# Substitutions in a minibinder against Anaeroplasma carbonic anhydrase

The target was carbonic anhydrase from Anaeroplasma.

Target sequence: MNKRIINKDLALSWLIEGNNDYMDAKQNHHGDISKEIRSHTHHHGQNPFAIIVSCSDSRVIPENIFMKGIGDLFVIRVAGNVLDDYGLASIEYALDHLDCKLIMVLGHTKCGAIGASLEGTHPSYIGLLTNHIKESIGNTMNPTLACKKNVLFEMNRIKKEVINNKEEFNDVLIVGGIYHTSTGKVQIL

Starting binder sequence: MEFYRVDLRDFPRFSPGQRREFAKRYFPELAGLSDEELAKLTEEELEAYSERYAARVIREAKQ

The predicted pose of the binder on its target:
């Protein structure tokens, strides 16, 4: 379709409705991955309607979860759905150059990175990840609450470090979600 | 037609059947309109309907 700036609430409703369809989806029921959309986005560029910050967990695939296809989502995918400077830069890029008006930070149940952070200290680069998460969750030991706190922490970082620094981003909506690996439902926070 | 990303601003280009399918699935306020009435909606009217529908979808999802 033609390139357009998509209203943030419409974008959110598209994610919600896509997730509703996903929960009952059968084999071969998916977003548009056709040769036609591949060719169109090659020639005209991408026009995603939402930025998704999600975990790298192989069970958590944003395009599948929301029944979206090629060109629909701008995805930042790191274990534990955390943001470093490159993640924040990627968000700023999508807001500034792609006119996205919706950001979702998407956590999930049974997150290995949350679990690892609750269990203790870790060496090397895993330690960098888990220490960041420990900062986000504070003294919480309940995995369900920790997952939610981690999502809220990154939402606040996006607001403070990216959104609040430019008036042109004032109309951007930041939402949190928790994907339930058991049901397939994305709980909107 | 892609059902997972619907922009009502494209309604005038859809067949009558496509408009009714999208109205039934995504925009129940439009389900009572005739095919002729659907074809005549302006972009401004369609955007207003989209906003009201989106607000309802979001409200229900948070319940």

All structures and outcomes described here were computed predictions, unverified by measurement.

## Trial 1

The starting binder received p.Glu2Ser + p.Arg5Lys + p.Val57Lys. Glu2 had no stable partner; Arg5 touched target Trp14 and Phe49 and formed a salt bridge with Asp72; Val57 lay against target Ser13, Ile16 and Glu17.

The combination greatly weakened predicted binding. No reliable complex emerged, leaving the cause unresolved.

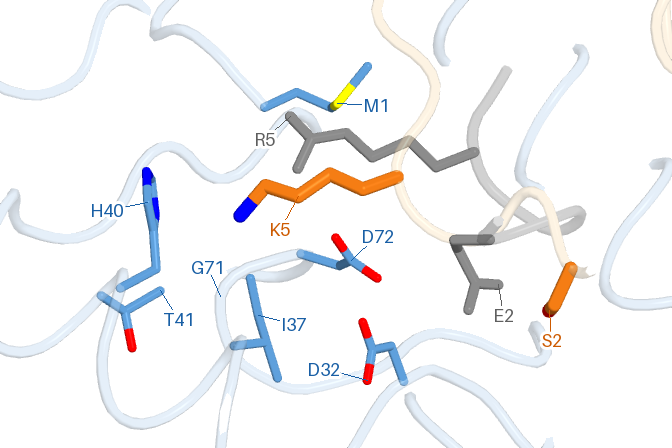
Substitutions p.Arg5Lys + p.Glu2Ser overlaid on the earlier pose near target Asp32 and Asp72, with old side chains gray, new ones orange and target residues blue. Only one of the repeated predictions is pictured each time, with dashes for its possible hydrogen bonds; the text counts only contacts that most of the models share.

## Trial 2

Substitution p.Ala54Leu enlarged a residue in the binder's fourth helix that touched target Asp9.

I'd call it a heavy loser for predicted binding. The binder could not be placed reliably, perhaps because leucine needed more room than the facing target helix allowed.

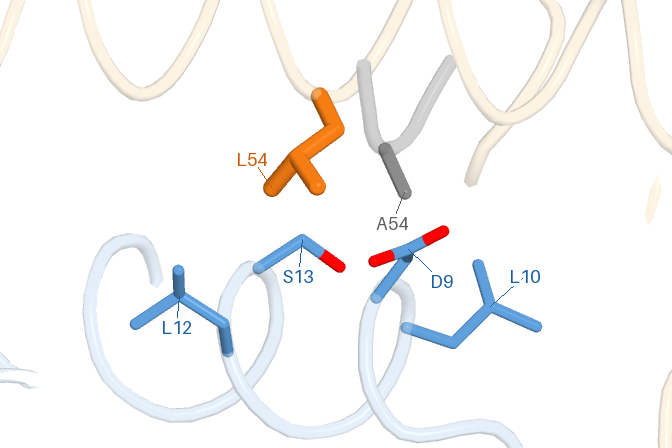
Substitution p.Ala54Leu beside target Asp9, Leu10, Leu12 and Ser13.

## Trial 3

Next, p.Glu2Ala + p.Arg5Tyr + p.Val6Ile altered the binder's opening loop. Glu2 lacked a partner, Arg5 met target Trp14, Phe49 and Asp72, and Val6 made a backbone hydrogen bond to target Trp14.

The set was likely a setback. In a shifted pose, Tyr5 touched target Arg4 and Asn47, Ile6 touched target Trp14, and Ala2 stayed free. Losing salt bridges from binder positions 5 and 10 may have outweighed this packing.

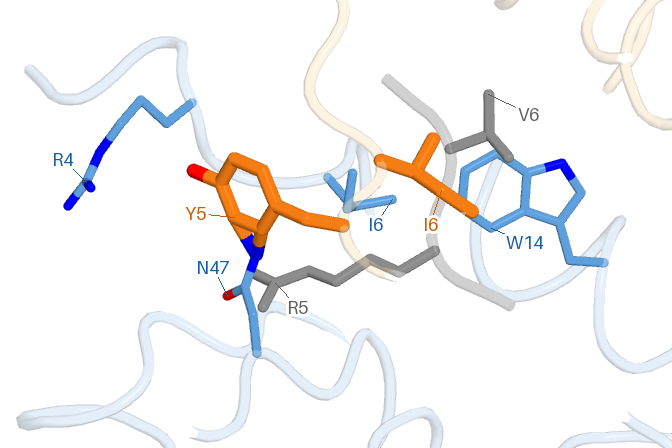
Substitutions p.Arg5Tyr + p.Val6Ile near target Arg4, Trp14 and Asn47, with the old binder overlaid on the new pose.

## Trial 4

In p.Gln18Glu + p.Glu51Leu + p.Lys62Leu, three helical positions changed. Only Lys62 had a lasting contact, with target Ile188.

With these, the binder was expected to bind more tightly, and it became the running best. Leu62 retained target Ile188, Leu51 reached target Asn7, and Glu18 remained unengaged. Binder Ala54 exchanged target Asp9 for Leu10. Leucine plausibly suited the nonpolar Ile188 and added packing at position 51, although neither contribution was isolated.

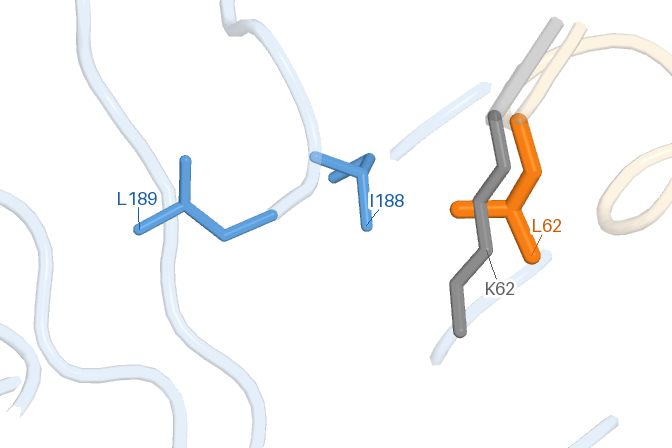
Substitution p.Lys62Leu beside target Ile188 and Leu189.

## Trial 5

Before p.Arg5Glu + p.Arg9Met + p.Leu51Ile, binder Arg5 met target Trp14, Phe49 and Asp72, Arg9 in the first helix abutted the similarly charged target Arg4, and Leu51 touched target Asn7.

The substitutions sharply weakened predicted binding. Glu5 formed a salt bridge with target Lys68, Met9 disengaged, and Ile51 kept target Asn7. Binder Tyr4 lost target Met67 and Lys68, suggesting that the new ion pair poorly replaced the loop's former hold.

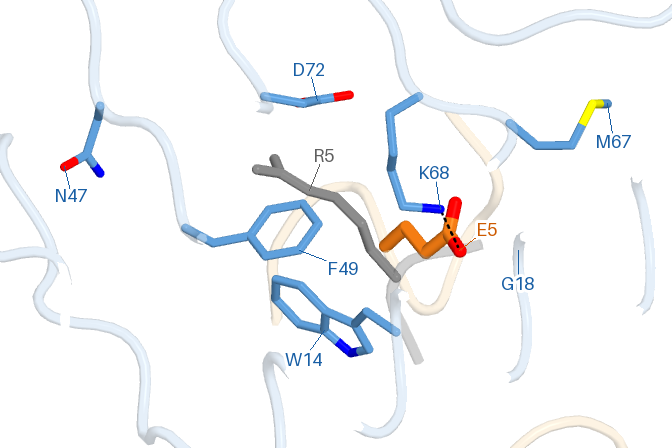
Substitution p.Arg5Glu among target Trp14, Phe49, Lys68 and Asp72.

## Trial 6

This trial combined p.Arg5Asn + p.Asp7Ala + p.Ile58Lys. Binder Arg5 and Asp7 formed salt bridges with target Asp72 and Arg4, respectively, and both touched target Trp14. Ile58, in the fourth helix, met target Asp9, Leu12 and Ile16.

I'd call the combination a major predicted loser. No dependable arrangement was found. Removing ion pairs and placing a charge against nonpolar residues could both have contributed.

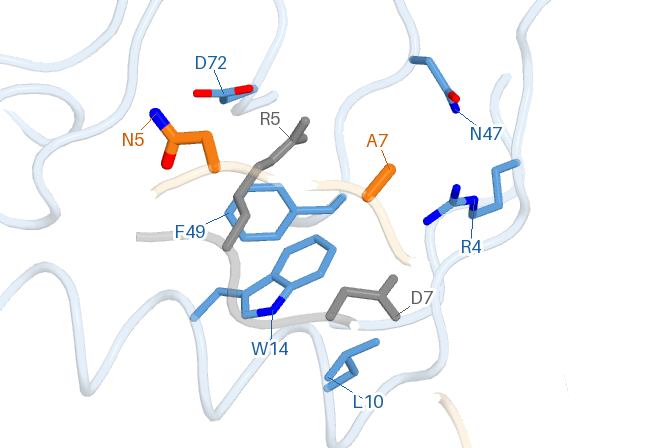
Substitutions p.Arg5Asn + p.Asp7Ala overlaid on the earlier pose near target Arg4, Trp14 and Asp72.

## Trial 7

Substitution p.Phe14Met replaced a binder loop residue with no persistent target contact.

It was likely a setback. Met14 also lacked a partner, yet the binder moved: Tyr4 lost target Met67 and Lys68, and Arg5 lost target Trp14. The phenylalanine ring may have supported the binder's own shape.

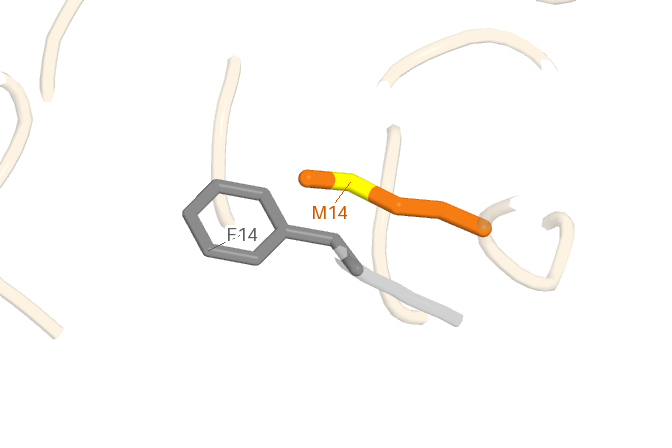
Substitution p.Phe14Met, with no target residue near enough to show.

## Trial 8

Before p.Arg5Lys + p.Ser50Leu + p.Leu62Lys, binder Arg5 met target Trp14, Phe49 and Asp72. On the fourth helix, Ser50 grazed target Leu10 and Leu62 touched target Ile188.

The resulting binder was expected to bind less tightly. Leu50 and Lys62 kept those partners, but the pose shifted, Lys5 disengaged, and binder Tyr4 and Val6 lost backbone hydrogen bonds. A looser loop was a plausible cause, though not attributable to one substitution.

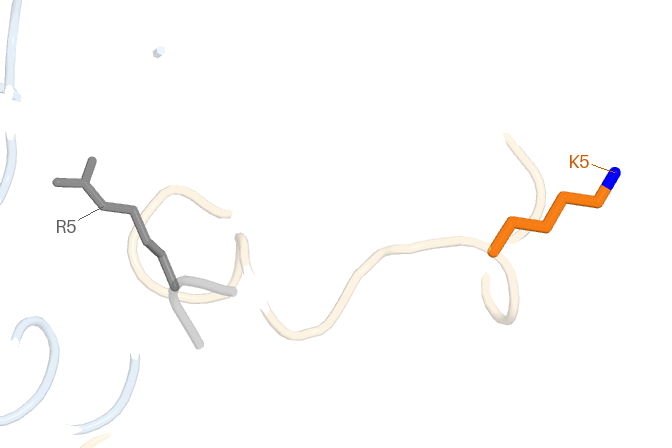
Substitution p.Arg5Lys, with the old binder overlaid on the new pose and no target residue nearby.

## Trial 9

In p.Arg5Lys + p.Ala48Arg + p.Tyr49His, the arginine contacting target Trp14, Phe49 and Asp72 changed alongside two fourth-helix residues without stable partners.

The set improved predicted binding and was carried forward. Lys5 formed a salt bridge with target Asp32, while Arg48 and His49 stayed unengaged. In the shifted pose, binder Phe3 met target Leu10 and Trp14, and Tyr4's backbone bonded to target Arg4 instead of Lys68. The new aromatic packing may have helped. Since Lys5 had also appeared in losing variants, its value apparently depended on context.

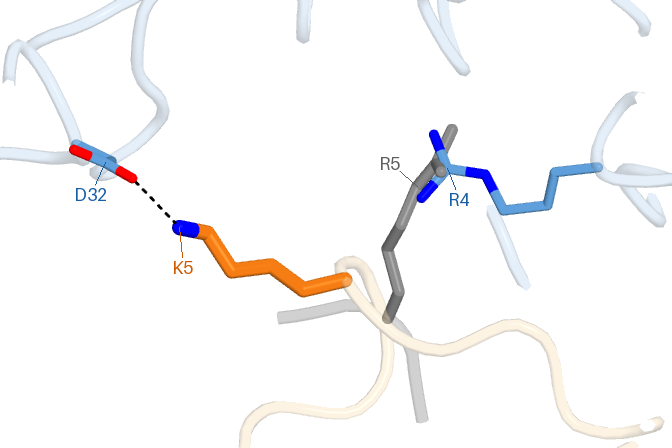
Substitution p.Arg5Lys near target Arg4 and Asp32, with the old binder overlaid on the new pose.

## Trial 10

The fourth helix received p.Leu51Glu + p.Tyr53Thr + p.Val57Met. Leu51 had touched target Asn7, Tyr53 target Leu10, and Val57 target Ser13, Ile16 and Glu17.

I'd call this a predicted loser by a wide margin. Glu51 approached target Asp9, Thr53 only brushed target Ser13, and Met57 lacked the contact with target Glu17. The binder shifted, taking Phe3 off target Leu10 and Trp14. Charge repulsion and lost aromatic packing were plausible causes.

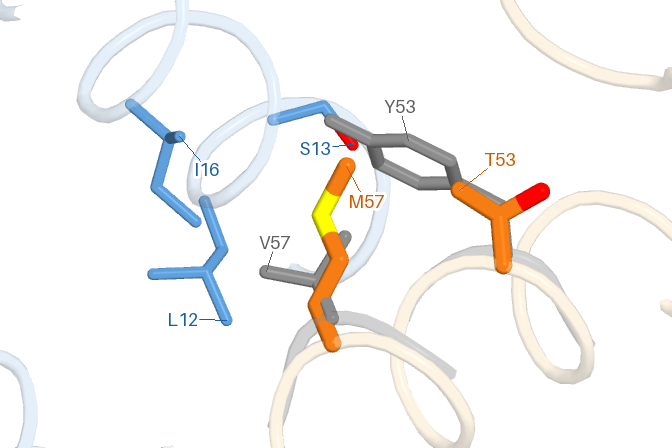
Substitutions p.Val57Met + p.Tyr53Thr near target Leu12, Ser13 and Ile16, with the old binder overlaid on the new pose.

## Trial 11

Substitution p.Arg9Leu replaced a side chain that hydrogen-bonded to the backbone of target Lys3.

It was likely a large setback. Leu9 rested against target Arg4 in an altered pose, and binder Tyr4 lost target Arg4, Phe49 and Asp72. Leucine's side chain cannot donate hydrogen bonds, so the arginine's bond had probably helped position the neighboring loop.

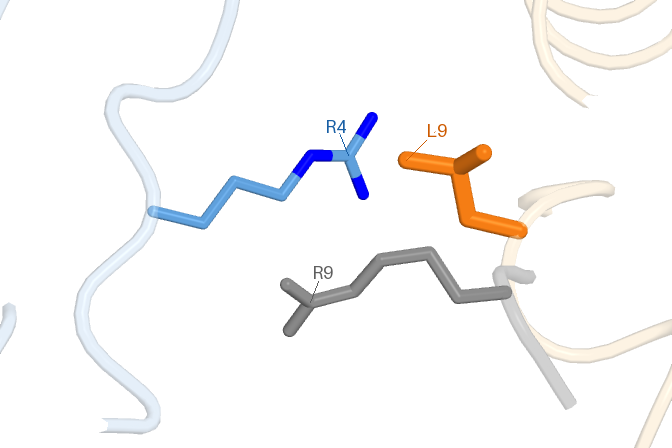
Substitution p.Arg9Leu beside target Arg4, with the old binder overlaid on the new pose.

## Trial 12

Substitution p.Glu2Asn removed a negative charge from a binder loop position without a regular partner.

With it, the binder was expected to bind more tightly, and it became the running best. Binder Asn2 remained unengaged, Arg9 switched from the backbone of target Lys3 to that of target Asn2, and Tyr4 lost target Phe49. These contacts did not explain the gain.

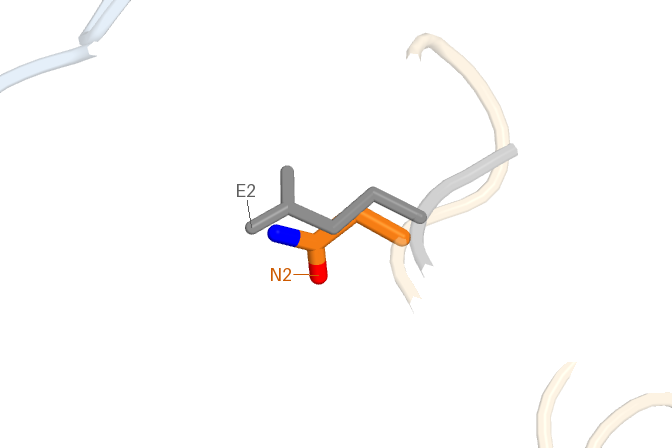
Substitution p.Glu2Asn, with no target residue near enough to show.

## Trial 13

In p.Phe3Leu + p.Tyr4Leu + p.Tyr53Arg, three binder aromatics changed. Phe3 had touched target Leu10 and Trp14; Tyr4 met target Arg4, Trp14, Lys68 and Asp72; Tyr53 touched target Leu10 and hydrogen-bonded to Glu17.

The set greatly weakened predicted binding. Leu3 disengaged, Leu4 merely skimmed target Trp14 and Lys68, and Arg53 formed a salt bridge with target Glu17. That pair apparently could not compensate for losing the broad ring surfaces and nearby polar contacts.

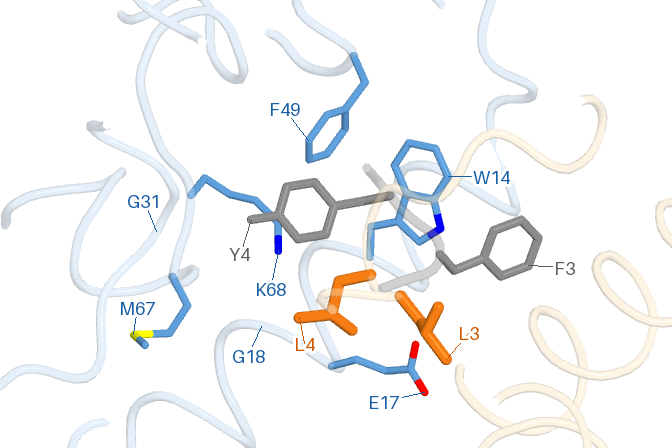
Substitutions p.Tyr4Leu + p.Phe3Leu near target Trp14, Phe49 and Lys68.

## Trial 14

Before p.Tyr4His + p.Asp10Tyr + p.Tyr53Ile, binder Tyr4 met target Arg4, Trp14, Lys68 and Asp72, Asp10 touched target Met1, and Tyr53 engaged target Leu10 and Glu17.

I'd call these a severe loser for predicted binding. Tyr10 kept target Met1, but His4 and Ile53 only grazed target Asp32 and Glu17, respectively. The binder moved, and Phe3 and Lys5 lost their partners although Arg9 found new ones. The original tyrosines may have stabilized the earlier pose.

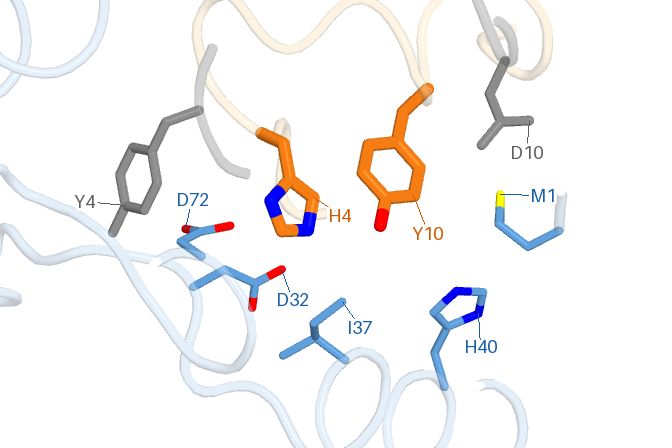
Substitutions p.Tyr4His + p.Asp10Tyr near target Met1, Asp32 and Asp72, with the old binder overlaid on the new pose.

## Trial 15

This trial combined p.Asp7His + p.Arg9Lys + p.Ala54Pro. Binder Asp7 had brushed target Met1 and Arg4, Arg9 engaged target Met1 and Asn2, and Ala54 lay against target Asp9 and Leu10.

The combination was likely a major setback. No trustworthy complex resulted. Proline may have distorted the fourth helix, and lysine may have missed arginine's hydrogen-bond geometry.

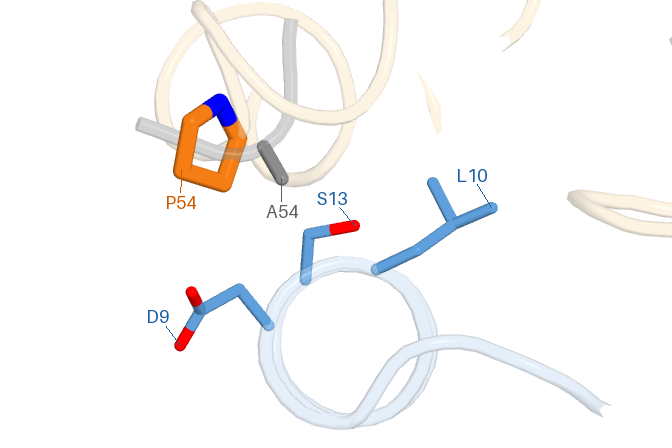
Substitution p.Ala54Pro overlaid on the earlier pose beside target Asp9, Leu10 and Ser13.

## The resulting design and the target's preferences

The best design came from trial 12 and was predicted to bind far better than the start. It carried p.Glu2Asn + p.Arg5Lys + p.Gln18Glu + p.Ala48Arg + p.Tyr49His + p.Glu51Leu + p.Lys62Leu.

Final sequence: MNFYKVDLRDFPRFSPGERREFAKRYFPELAGLSDEELAKLTEEELERHSLRYAARVIREALQ

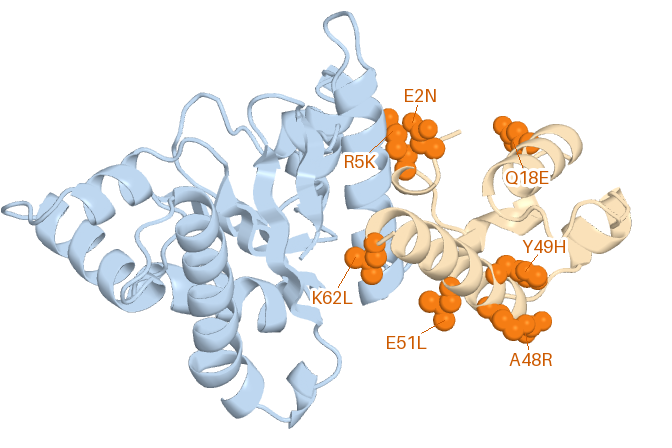
The final complex, with the target pale blue, the binder pale orange and side chains differing from the start as orange spheres.

Near the binder's amino terminus, the predictions favored aromatic Phe3 and Tyr4 around target Trp14, with backbone hydrogen bonds from binder positions 4 and 6 to target Arg4. In this pose they also favored a positive Lys5 opposite target Asp32, and Arg9 as a donor to the target's backbone.

Along the fourth helix, they favored a largely nonpolar face: Leu51 at target Asn7, a small Ala54 at target Asp9 and Leu10, aliphatic Val57, Ile58 and Ala61 around target Leu12 and Ile16, and Leu62 at target Ile188. Tyr53 supplied both a ring and a hydrogen bond to target Glu17.

Single substitutions argued against leucine at binder positions 9 and 54, and methionine at 14. Combined substitutions argued, less specifically, against replacing the interface aromatics, placing acids at 5 or 51, putting lysine at 57 or 58, or introducing proline at 54.